# Shaping a minibinder against a prolyl aminopeptidase

Target, a prolyl aminopeptidase sequence from Commensalibacter: MIIEKVTRDKIGDLQQVARKSFFDTFVEFNTQEDMNAYLQNNLSVEQLTKELMHPQSDFFIVKYDQDYVGYIKLNYGTAQNEFQEDNALEIERLYVLQQYHRKQIGQSLFNYALEIAHKKSVDYVWLGVWEKNLKAISFYQKNGLTAFDKHEFILGKDIQTDILMRKYITISSE

Starting minibinder, 70 residues: DEEPFWIVSSGAEGRSERAFRLIMRIKRRIREGDPDAREEMAEVAADMQKKPDQFTPAFVDFLRERGLIQ

This is the structural model for those sequences.
């Protein structure tokens, strides 16, 4: 398995994986018009190119056998969605295609993010995860992240809570 | 030992994706004749209108194109 940094010439491959990841987890596809409108604005080549060109964001894509099967988006500095003044690394996205689960691909992507965090000498790695995504929370806890905050937002009768989790990076360069 | 990585971060991107999924679920309930679903859609739209900066600019554009916010 190979993890590589996404460059502009790989935007098509990134888009394909990102869209498939979205479709794999989305079972309410009965409204094609709304889905098409969403995709024209989200996960478009234009949108992904804007995100890729941010100097403090990076995408990495993983190839397993002959297929691109997952990706990760990392943010630093002012690209972080919160704590922009902190020397930290945000894992904004981590996706593995459902067909390729149980092959340690998600663990490999996460370990790659930690290697980057060590190389950049950041103070901590952090992410937000939906409180109902118990499997993802368990995975991050197993990898040394602990909850430290939460955010609620309300949409009608739906209250959505994100759990913020972080892992402090121990410097051992001496 | 399962690695189900479907959910994005808590940032504007994650909020936008979950809002979209909620909208699609409510639209399905409307098609299925749920008597409460139209009122719930109106409540969701009103909440999104109050704080559009909680979402990505791309998702705000989508909401405006679909007439869900102004």
């Amino acid at each position: 398995m190979i993890i590589e940094k996404v460059t502009r010439d790989k935007i098509g491959d990134l888009q394909q994986v990102a869209r498939k990841s979205f479709f794999d987890t989305f079972v309410e596809f009965n409204t094609q018009e709304d889905m098409n409108a969403y995709l024209q604005n989200n996960l478009s080549v234009e949108q992904l190119t804007k995100e890729l060109m941010h100097p403090q964001s990076d995408f990495f894509i993983v190839k397993y056998d002959q297929d691109y099967v997952g990706y990760i988006k990392l943010n630093y500095g002012t690209a972080q969605n919160e704590f922009q003044e902190d020397n930290a690394l945000e894992i904004e996205r981590l996706y593995v295609l459902q067909q390729y689960h149980r092959k340690q691909i998600g663990q490999s992507l996460f370990n790659y993010a930690l290697e980057i965090a060590h190389k950049k000498s950041v103070d901590y790695v952090w992410l937000g995860v939906w409180e109902k995504n118990l499997k993802a929370i368990s995975f991050y806890q197993k990898n040394g992240l602990t909850a430290f905050d939460k955010h609620e937002f309300i949409l009608g009768k739906d209250i959505q809570t994100d759990i913020l989790m972080r892992k402090y990076i121990t410097i051992s360069s001496e | 030992d399962e690695e189900p990585f479907w959910i994005v971060s808590s940032g504007a991107e994650g909020r936008s994706e979950r809002a979209f999924r909620l909208i699609m679920r409510i639209k399905r309930r409307i098609r299925e004749g749920d008597p409460d679903a139209r009122e719930e859609m109106a409540e969701v739209a009103a909440d999104m209108q109050k704080k559009p900066d909680q979402f990505t600019p791309a998702f705000v554009d989508f909401l405006r194109e679909r007439g869900l916010i102004q």

The binder meets the site with an N-terminal loop and three helices. The target offers aromatic side chains at Phe22, Phe26 and Tyr38, a hydrophobic strand surface at Phe153 and Leu155, and charges at Asp34, Glu92, Arg93 and Asp162. Below, target residues are identified as such, and all others belong to the binder.

All structures and binding changes are computed predictions, not measurements. Each round modifies the running best, initially the starting design.

## Round 1: p.Arg21Phe/p.Asp47Ser/p.Phe62Tyr

Carrying p.Arg21Phe/p.Asp47Ser/p.Phe62Tyr, the binder forms a predicted interaction with the target that roughly matches that of the running best. In helix 1, Phe21 gives up arginine's hydrogen bonding to target Thr25 and lies against target Phe26 and Phe29, perhaps an even trade. Ser47 in helix 2 preserves the hydrogen bond to the target's Gly156 backbone. Tyr62 in helix 3 stays on target Ala37 and Tyr38 but leaves Asn41. The swaps are not kept.

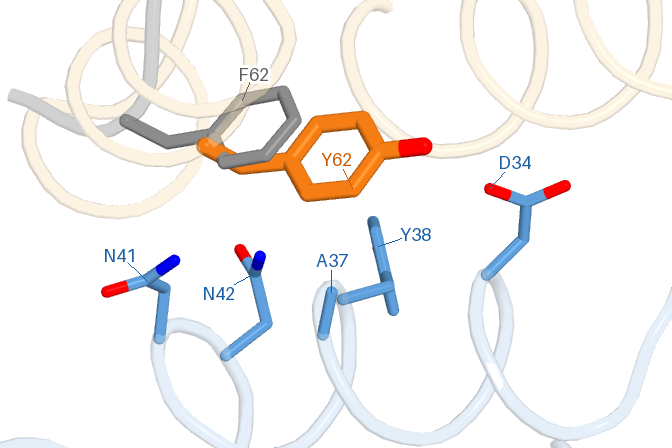
The p.Phe62Tyr swap, with the old side chain gray, the new one orange, and target residues including Ala37, Tyr38 and Asn41 blue. In every panel, a dashed line is a polar contact in that particular model; the text counts only contacts that most of the models share.

## Round 2: p.Arg15Phe/p.Arg21Leu/p.Met48Lys

If the binder takes on p.Arg15Phe/p.Arg21Leu/p.Met48Lys, its engagement with the target is predicted to be severely impaired. Beforehand, Arg15 rests on target Phe153, Arg21 hydrogen-bonds to target Thr25, and Met48 grazes target Leu155. The variant cannot be placed reliably on the target, so no new contacts are available to explain the drop. The swaps are discarded.

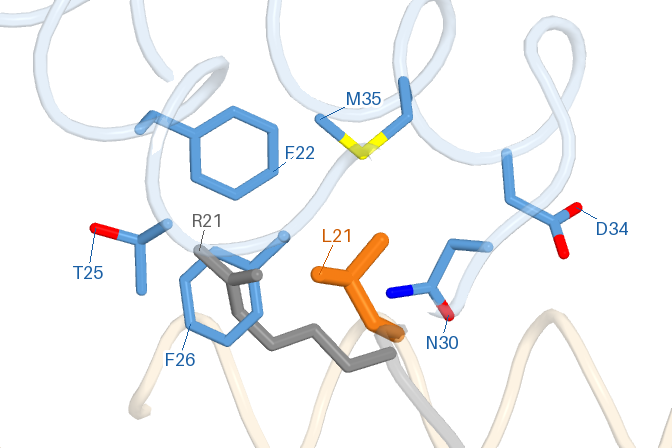
The p.Arg21Leu swap, shown with target Phe22, Thr25 and Phe26.

## Round 3: p.Lys27Val/p.Arg31Tyr/p.Phe59Leu

Relative to the running best, p.Lys27Val/p.Arg31Tyr/p.Phe59Leu makes the design a poorer predicted binder. Helix 1 loses the Lys27 salt bridge to target Asp34 and the Arg31 hydrogen bond to target Thr31, and neither replacement finds a lasting partner. In helix 3, Leu59 still meets target Tyr38, but without an aromatic ring. Either the polar losses or the smaller side chain could be responsible, and the set is dropped.

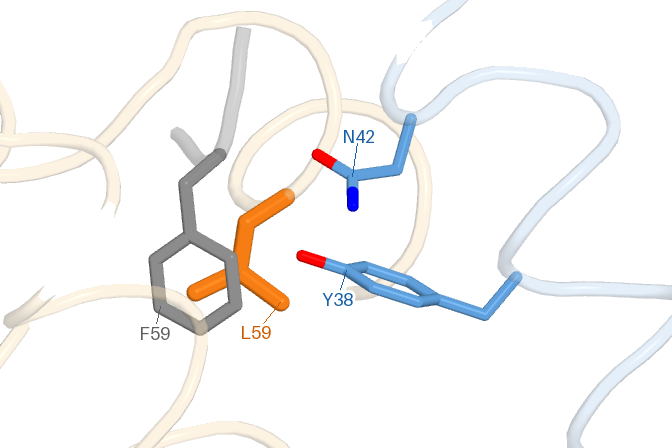
The p.Phe59Leu swap beside target Tyr38 and Asn42.

## Round 4: p.Pro4Phe/p.Asp47Ser

Once p.Pro4Phe/p.Asp47Ser is introduced, the modelled interaction persists essentially unaltered. In the loop, Phe4 retains proline's contact with target Lys135 and also reaches target Arg102. Ser47, like aspartate, touches target Leu155 and hydrogen-bonds to the target's Gly156 backbone, suggesting that this contact needs no charge. Neither swap is carried forward.

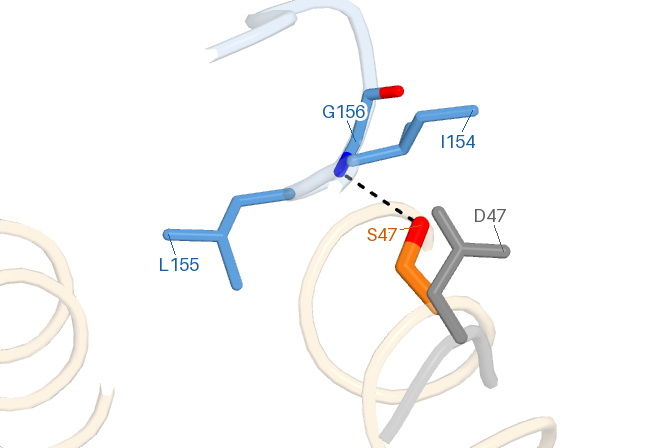
The p.Asp47Ser swap beside target Ile154, Leu155 and Gly156.

## Round 5: p.Val8His/p.Arg18Ala

In the p.Val8His/p.Arg18Ala variant, predicted binding is weaker than in the running best. Loop residue 8 moves from target Arg93 to target Ile91, Leu127 and the Gly128 backbone. In helix 1, Ala18 forfeits arginine's salt bridge to target Asp162, hydrogen bond to target Gln160 and packing against target Trp130. Those losses are a plausible cause, although His8 may contribute. Both swaps are rejected.

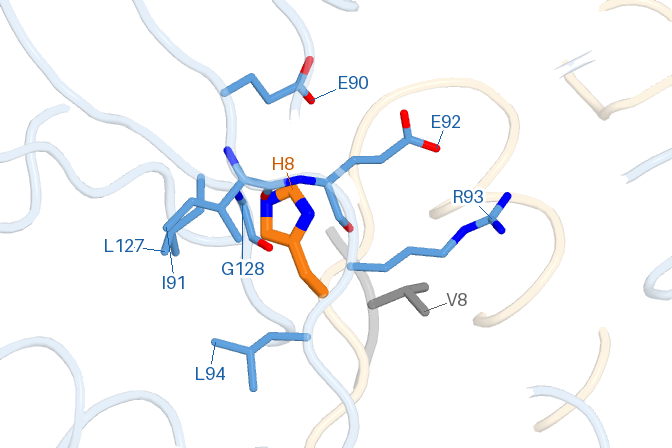
The p.Val8His swap among target Ile91, Arg93, Leu127 and Gly128.

## Round 6: p.Glu13Gln/p.Phe62Tyr

Carrying p.Glu13Gln/p.Phe62Tyr, the binder is predicted to interact more strongly than the running best does. Glu13 in helix 1 forms a salt bridge with target Arg93 but sits near the like charges of target Glu51 and Glu92. Neutral Gln13 holds the same arginine through a hydrogen bond, plausibly easing repulsion. Tyr62 keeps the ring against target Ala37 and Tyr38, while Glu3 loses its contacts around target Gln104. The effects of the swaps cannot be separated, and both enter the running best.

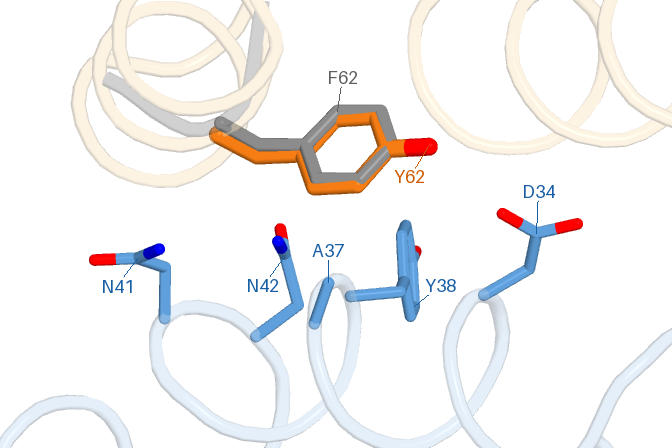
The p.Phe62Tyr swap with target Asp34, Ala37, Tyr38 and Asn41.

## Round 7: p.Glu2Ser/p.Val44Ala/p.Phe59Leu

If the binder takes on p.Glu2Ser/p.Val44Ala/p.Phe59Leu, its engagement is expected to be impaired. Loop residue 2 only brushes target Arg102 in either form. Ala44 in helix 2 and Leu59 keep their respective partners, target Leu155 and Tyr38, but offer less hydrophobic surface. Elsewhere, Gln13 switches its hydrogen bond from target Arg93 to target Asn42. Leu59 again accompanies a decline, which casts suspicion on it without proof. The set is discarded.

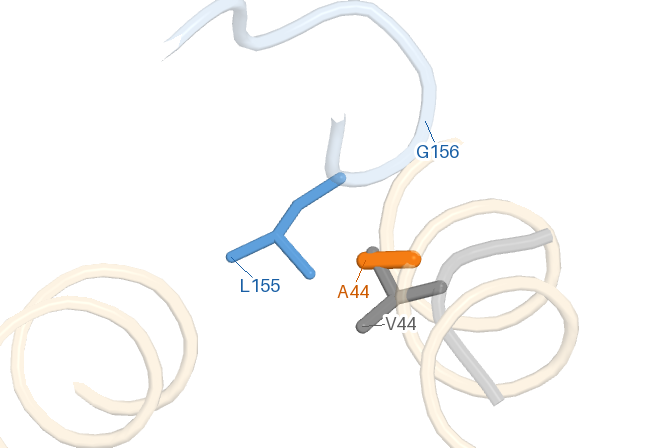
The p.Val44Ala swap beside target Leu155 and Gly156.

## Round 8: p.Trp6Leu

Relative to the running best, p.Trp6Leu yields a roughly equivalent predicted binder. In the loop, Trp6 now spans target Leu94, Tyr95, Val96, His101 and Phe139, whereas leucine reaches only Leu94 and Phe139 of that group. Gains elsewhere may compensate: Ser10 pairs its backbone with that of target Glu92, and Arg15 forms a salt bridge with target Asp162. Tryptophan stays.

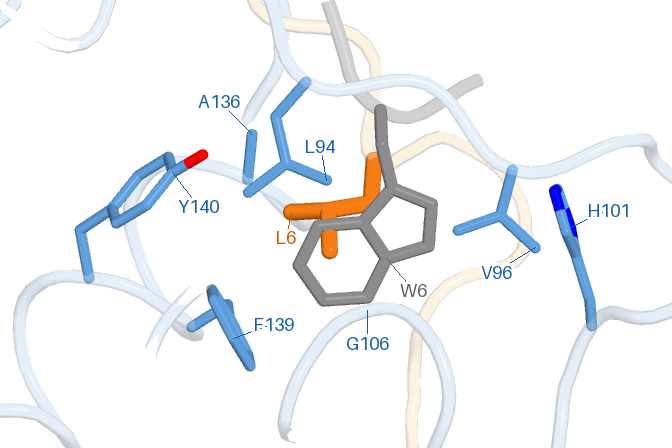
The p.Trp6Leu swap among target Leu94, Val96, His101 and Phe139.

## Round 9: p.Arg66Gln

Once p.Arg66Gln is introduced, the computed interaction strengthens. Arg66 in helix 3 forms a salt bridge with target Asp34 and leans on target Ala37, while Gln66 merely skims that alanine. However, Arg31 takes up a bridge to target Asp34, and Val8 and Ser10 gain backbone hydrogen bonds to target Leu94 and Glu92. The benefit therefore seems indirect, perhaps arising from better seating of the loop along the target strand. The swap joins the running best.

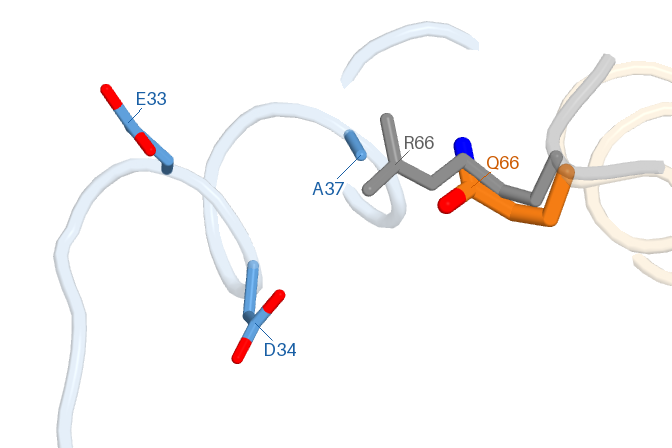
The p.Arg66Gln swap near target Glu33, Asp34 and Ala37.

## Round 10: p.Gln13Arg

In the p.Gln13Arg variant, the modelled bond with the target is weaker than in the running best. Arg13 gains salt bridges to target Glu51 and Glu92, but abandons the hydrogen bond to target Arg93 and approaches the positive target Lys73. Glutamate and arginine each meet a like charge in this mixed pocket, which may be why a neutral amide suits it. Gln13 remains.

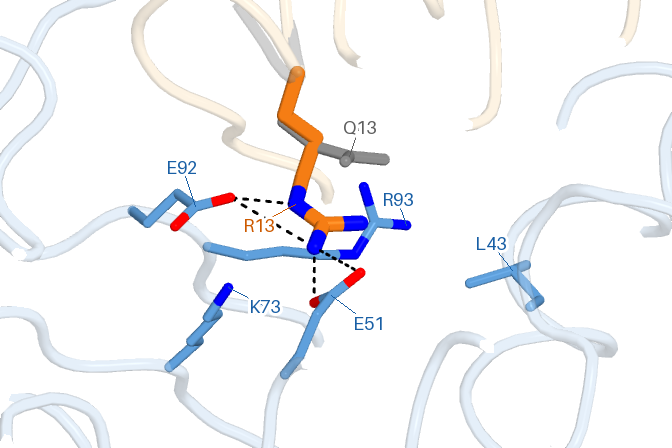
The p.Gln13Arg swap among target Glu51, Lys73, Glu92 and Arg93.

## Round 11: p.Pro4Phe/p.Arg21Phe/p.Glu65Gln

Carrying p.Pro4Phe/p.Arg21Phe/p.Glu65Gln, the binder forms a weaker predicted interaction than the running best. Phe4 settles on target His101, and Gln65 in helix 3 preserves glutamate's hydrogen bond to target Asn41. Phe21 reaches target Phe29 but loses the bond to the target's Thr25 backbone, and neighbouring Phe20 leaves target Phe26. That disturbance may matter, though Phe21 is tolerated in the combination of round 1. None of the swaps is kept.

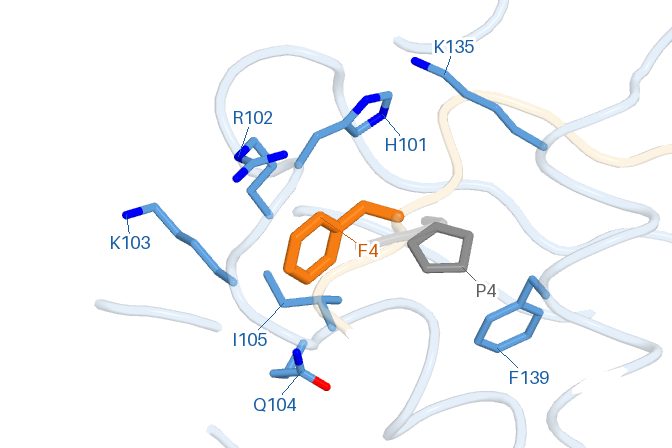
The p.Pro4Phe swap with target His101, Lys135 and Phe139.

## Round 12: p.Ile7Trp

If the binder takes on p.Ile7Trp, its engagement is expected to be preserved. In the loop, Ile7 lies against target Thr25 and Tyr95, and its backbone hydrogen-bonds to target Asn133. The bulkier Trp7 makes only glancing contact with target Leu94 and Tyr95. The contacts do not explain why this costs so little. Isoleucine stays.

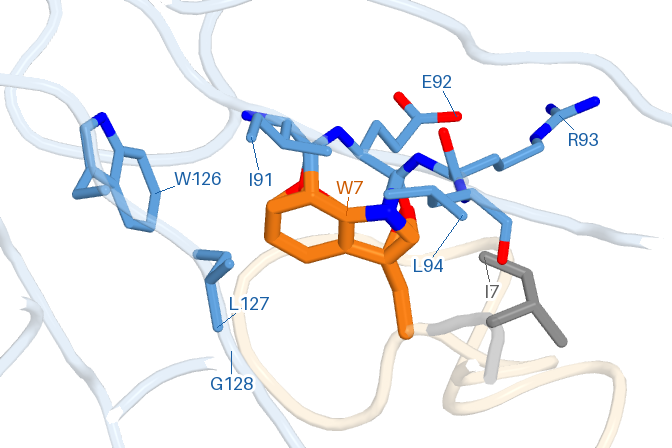
The p.Ile7Trp swap, with the old binder laid onto the new pose, near target Arg93, Leu94 and Trp126.

## Round 13: p.Pro4Phe/p.Ile7Pro

Relative to the running best, p.Pro4Phe/p.Ile7Pro gives a binder of about equal predicted strength. Pro7 keeps the packing against target Thr25 and Tyr95 but loses the backbone bond to target Asn133. Residue 4 remains peripheral, shifting from target Lys135 and Phe139 toward target His101 and Arg102. These loop positions appear permissive, and the running best is unchanged.

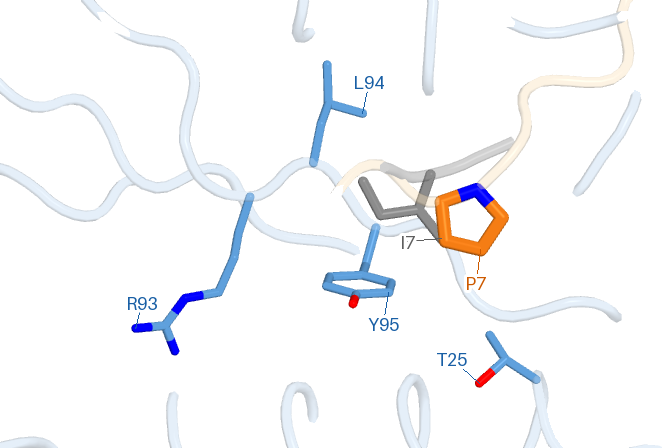
The p.Ile7Pro swap beside target Thr25, Leu94 and Tyr95.

## Round 14: p.Pro4Phe/p.Arg31Ala/p.Pro52Ala

Once p.Pro4Phe/p.Arg31Ala/p.Pro52Ala is introduced, the predicted interaction strengthens. Direct contacts offer little explanation: Phe4 only grazes target His101, Ala31 gives up the bridge to target Asp34, and residue 52 has no stable target partner before or after. Elsewhere, Arg25 gains a salt bridge to target Asp158, Met48 meets target Leu155, and Lys51 meets target Phe153. Replacing a proline in helix 2 may let it settle against this strand, but no round isolates that swap. All three are carried forward.

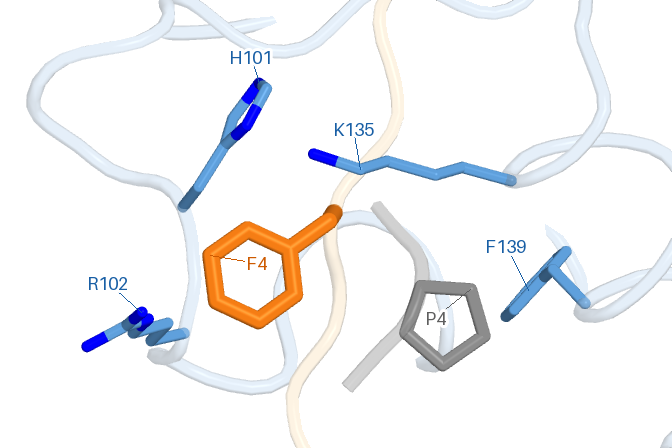
The p.Pro4Phe swap near target His101, Arg102, Lys135 and Phe139.

## Round 15: p.Arg15Trp/p.Leu22Asn/p.Lys51Met

In the p.Arg15Trp/p.Leu22Asn/p.Lys51Met variant, computed binding is weaker than in the running best. In helix 1, Trp15 keeps contact with target Phe153 and adds target His151 and Asp162, but polar Asn22 largely withdraws from target Leu155 and Asp158. Met51 still touches target Phe153 yet lacks lysine's hydrogen bond to the target's Ile154 backbone. The Arg25 bridge to target Asp158 also disappears. These losses probably outweigh the tryptophan's gains, and the set is rejected.

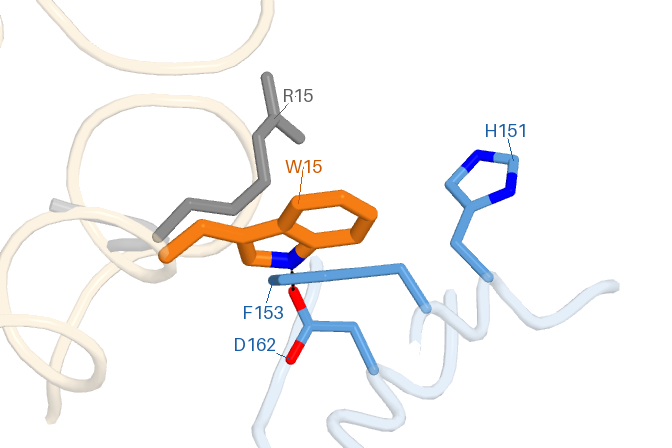
The p.Arg15Trp swap beside target His151, Phe153 and Asp162.

## The final design and what the target wants

The overall best comes from round 14 and is predicted to bind far better than the start, with a confidently modelled interface. It carries p.Pro4Phe/p.Glu13Gln/p.Arg31Ala/p.Pro52Ala/p.Phe62Tyr/p.Arg66Gln.

Final sequence: DEEFFWIVSSGAQGRSERAFRLIMRIKRRIAEGDPDAREEMAEVAADMQKKADQFTPAFVDYLREQGLIQ

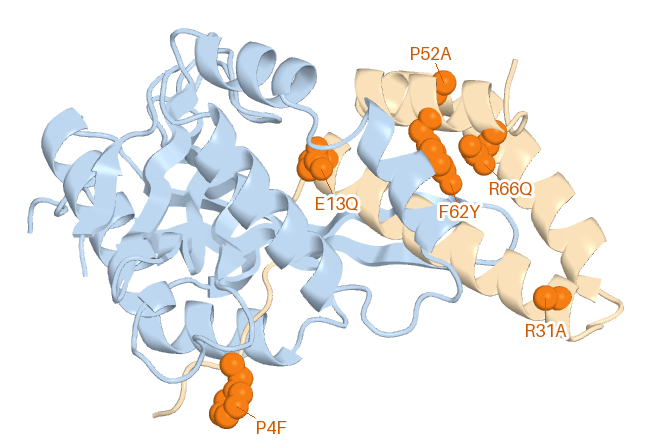
The whole final complex, with the target pale blue, the binder pale orange, and side chains that differ from the start as orange spheres.

The predictions favor hydrophobic cover over two target surfaces. Aromatic Phe20, Phe59 and Tyr62 gather around target Tyr38, while Leu22, Val44, Met48 and Phe55 cover target Leu155. Long basic side chains add polar anchors: Arg18, Arg25 and Lys27 pair with target Asp162, Asp158 and Asp34, respectively, and Arg21 and Lys51 hydrogen-bond to the target backbone.

The predictions also favor neutral glutamine at position 13, which faces mixed charges, and at position 66, even at the cost of a salt bridge. Loop positions 6 and 7 accept the other nonpolar residues tried. The clearest thing to avoid is arginine at 13. On the less certain evidence of combined swaps, the predictions also disfavor shrinking Arg18, Val44 or Phe59, making Leu22 polar, or removing the charge from Lys27 or Lys51.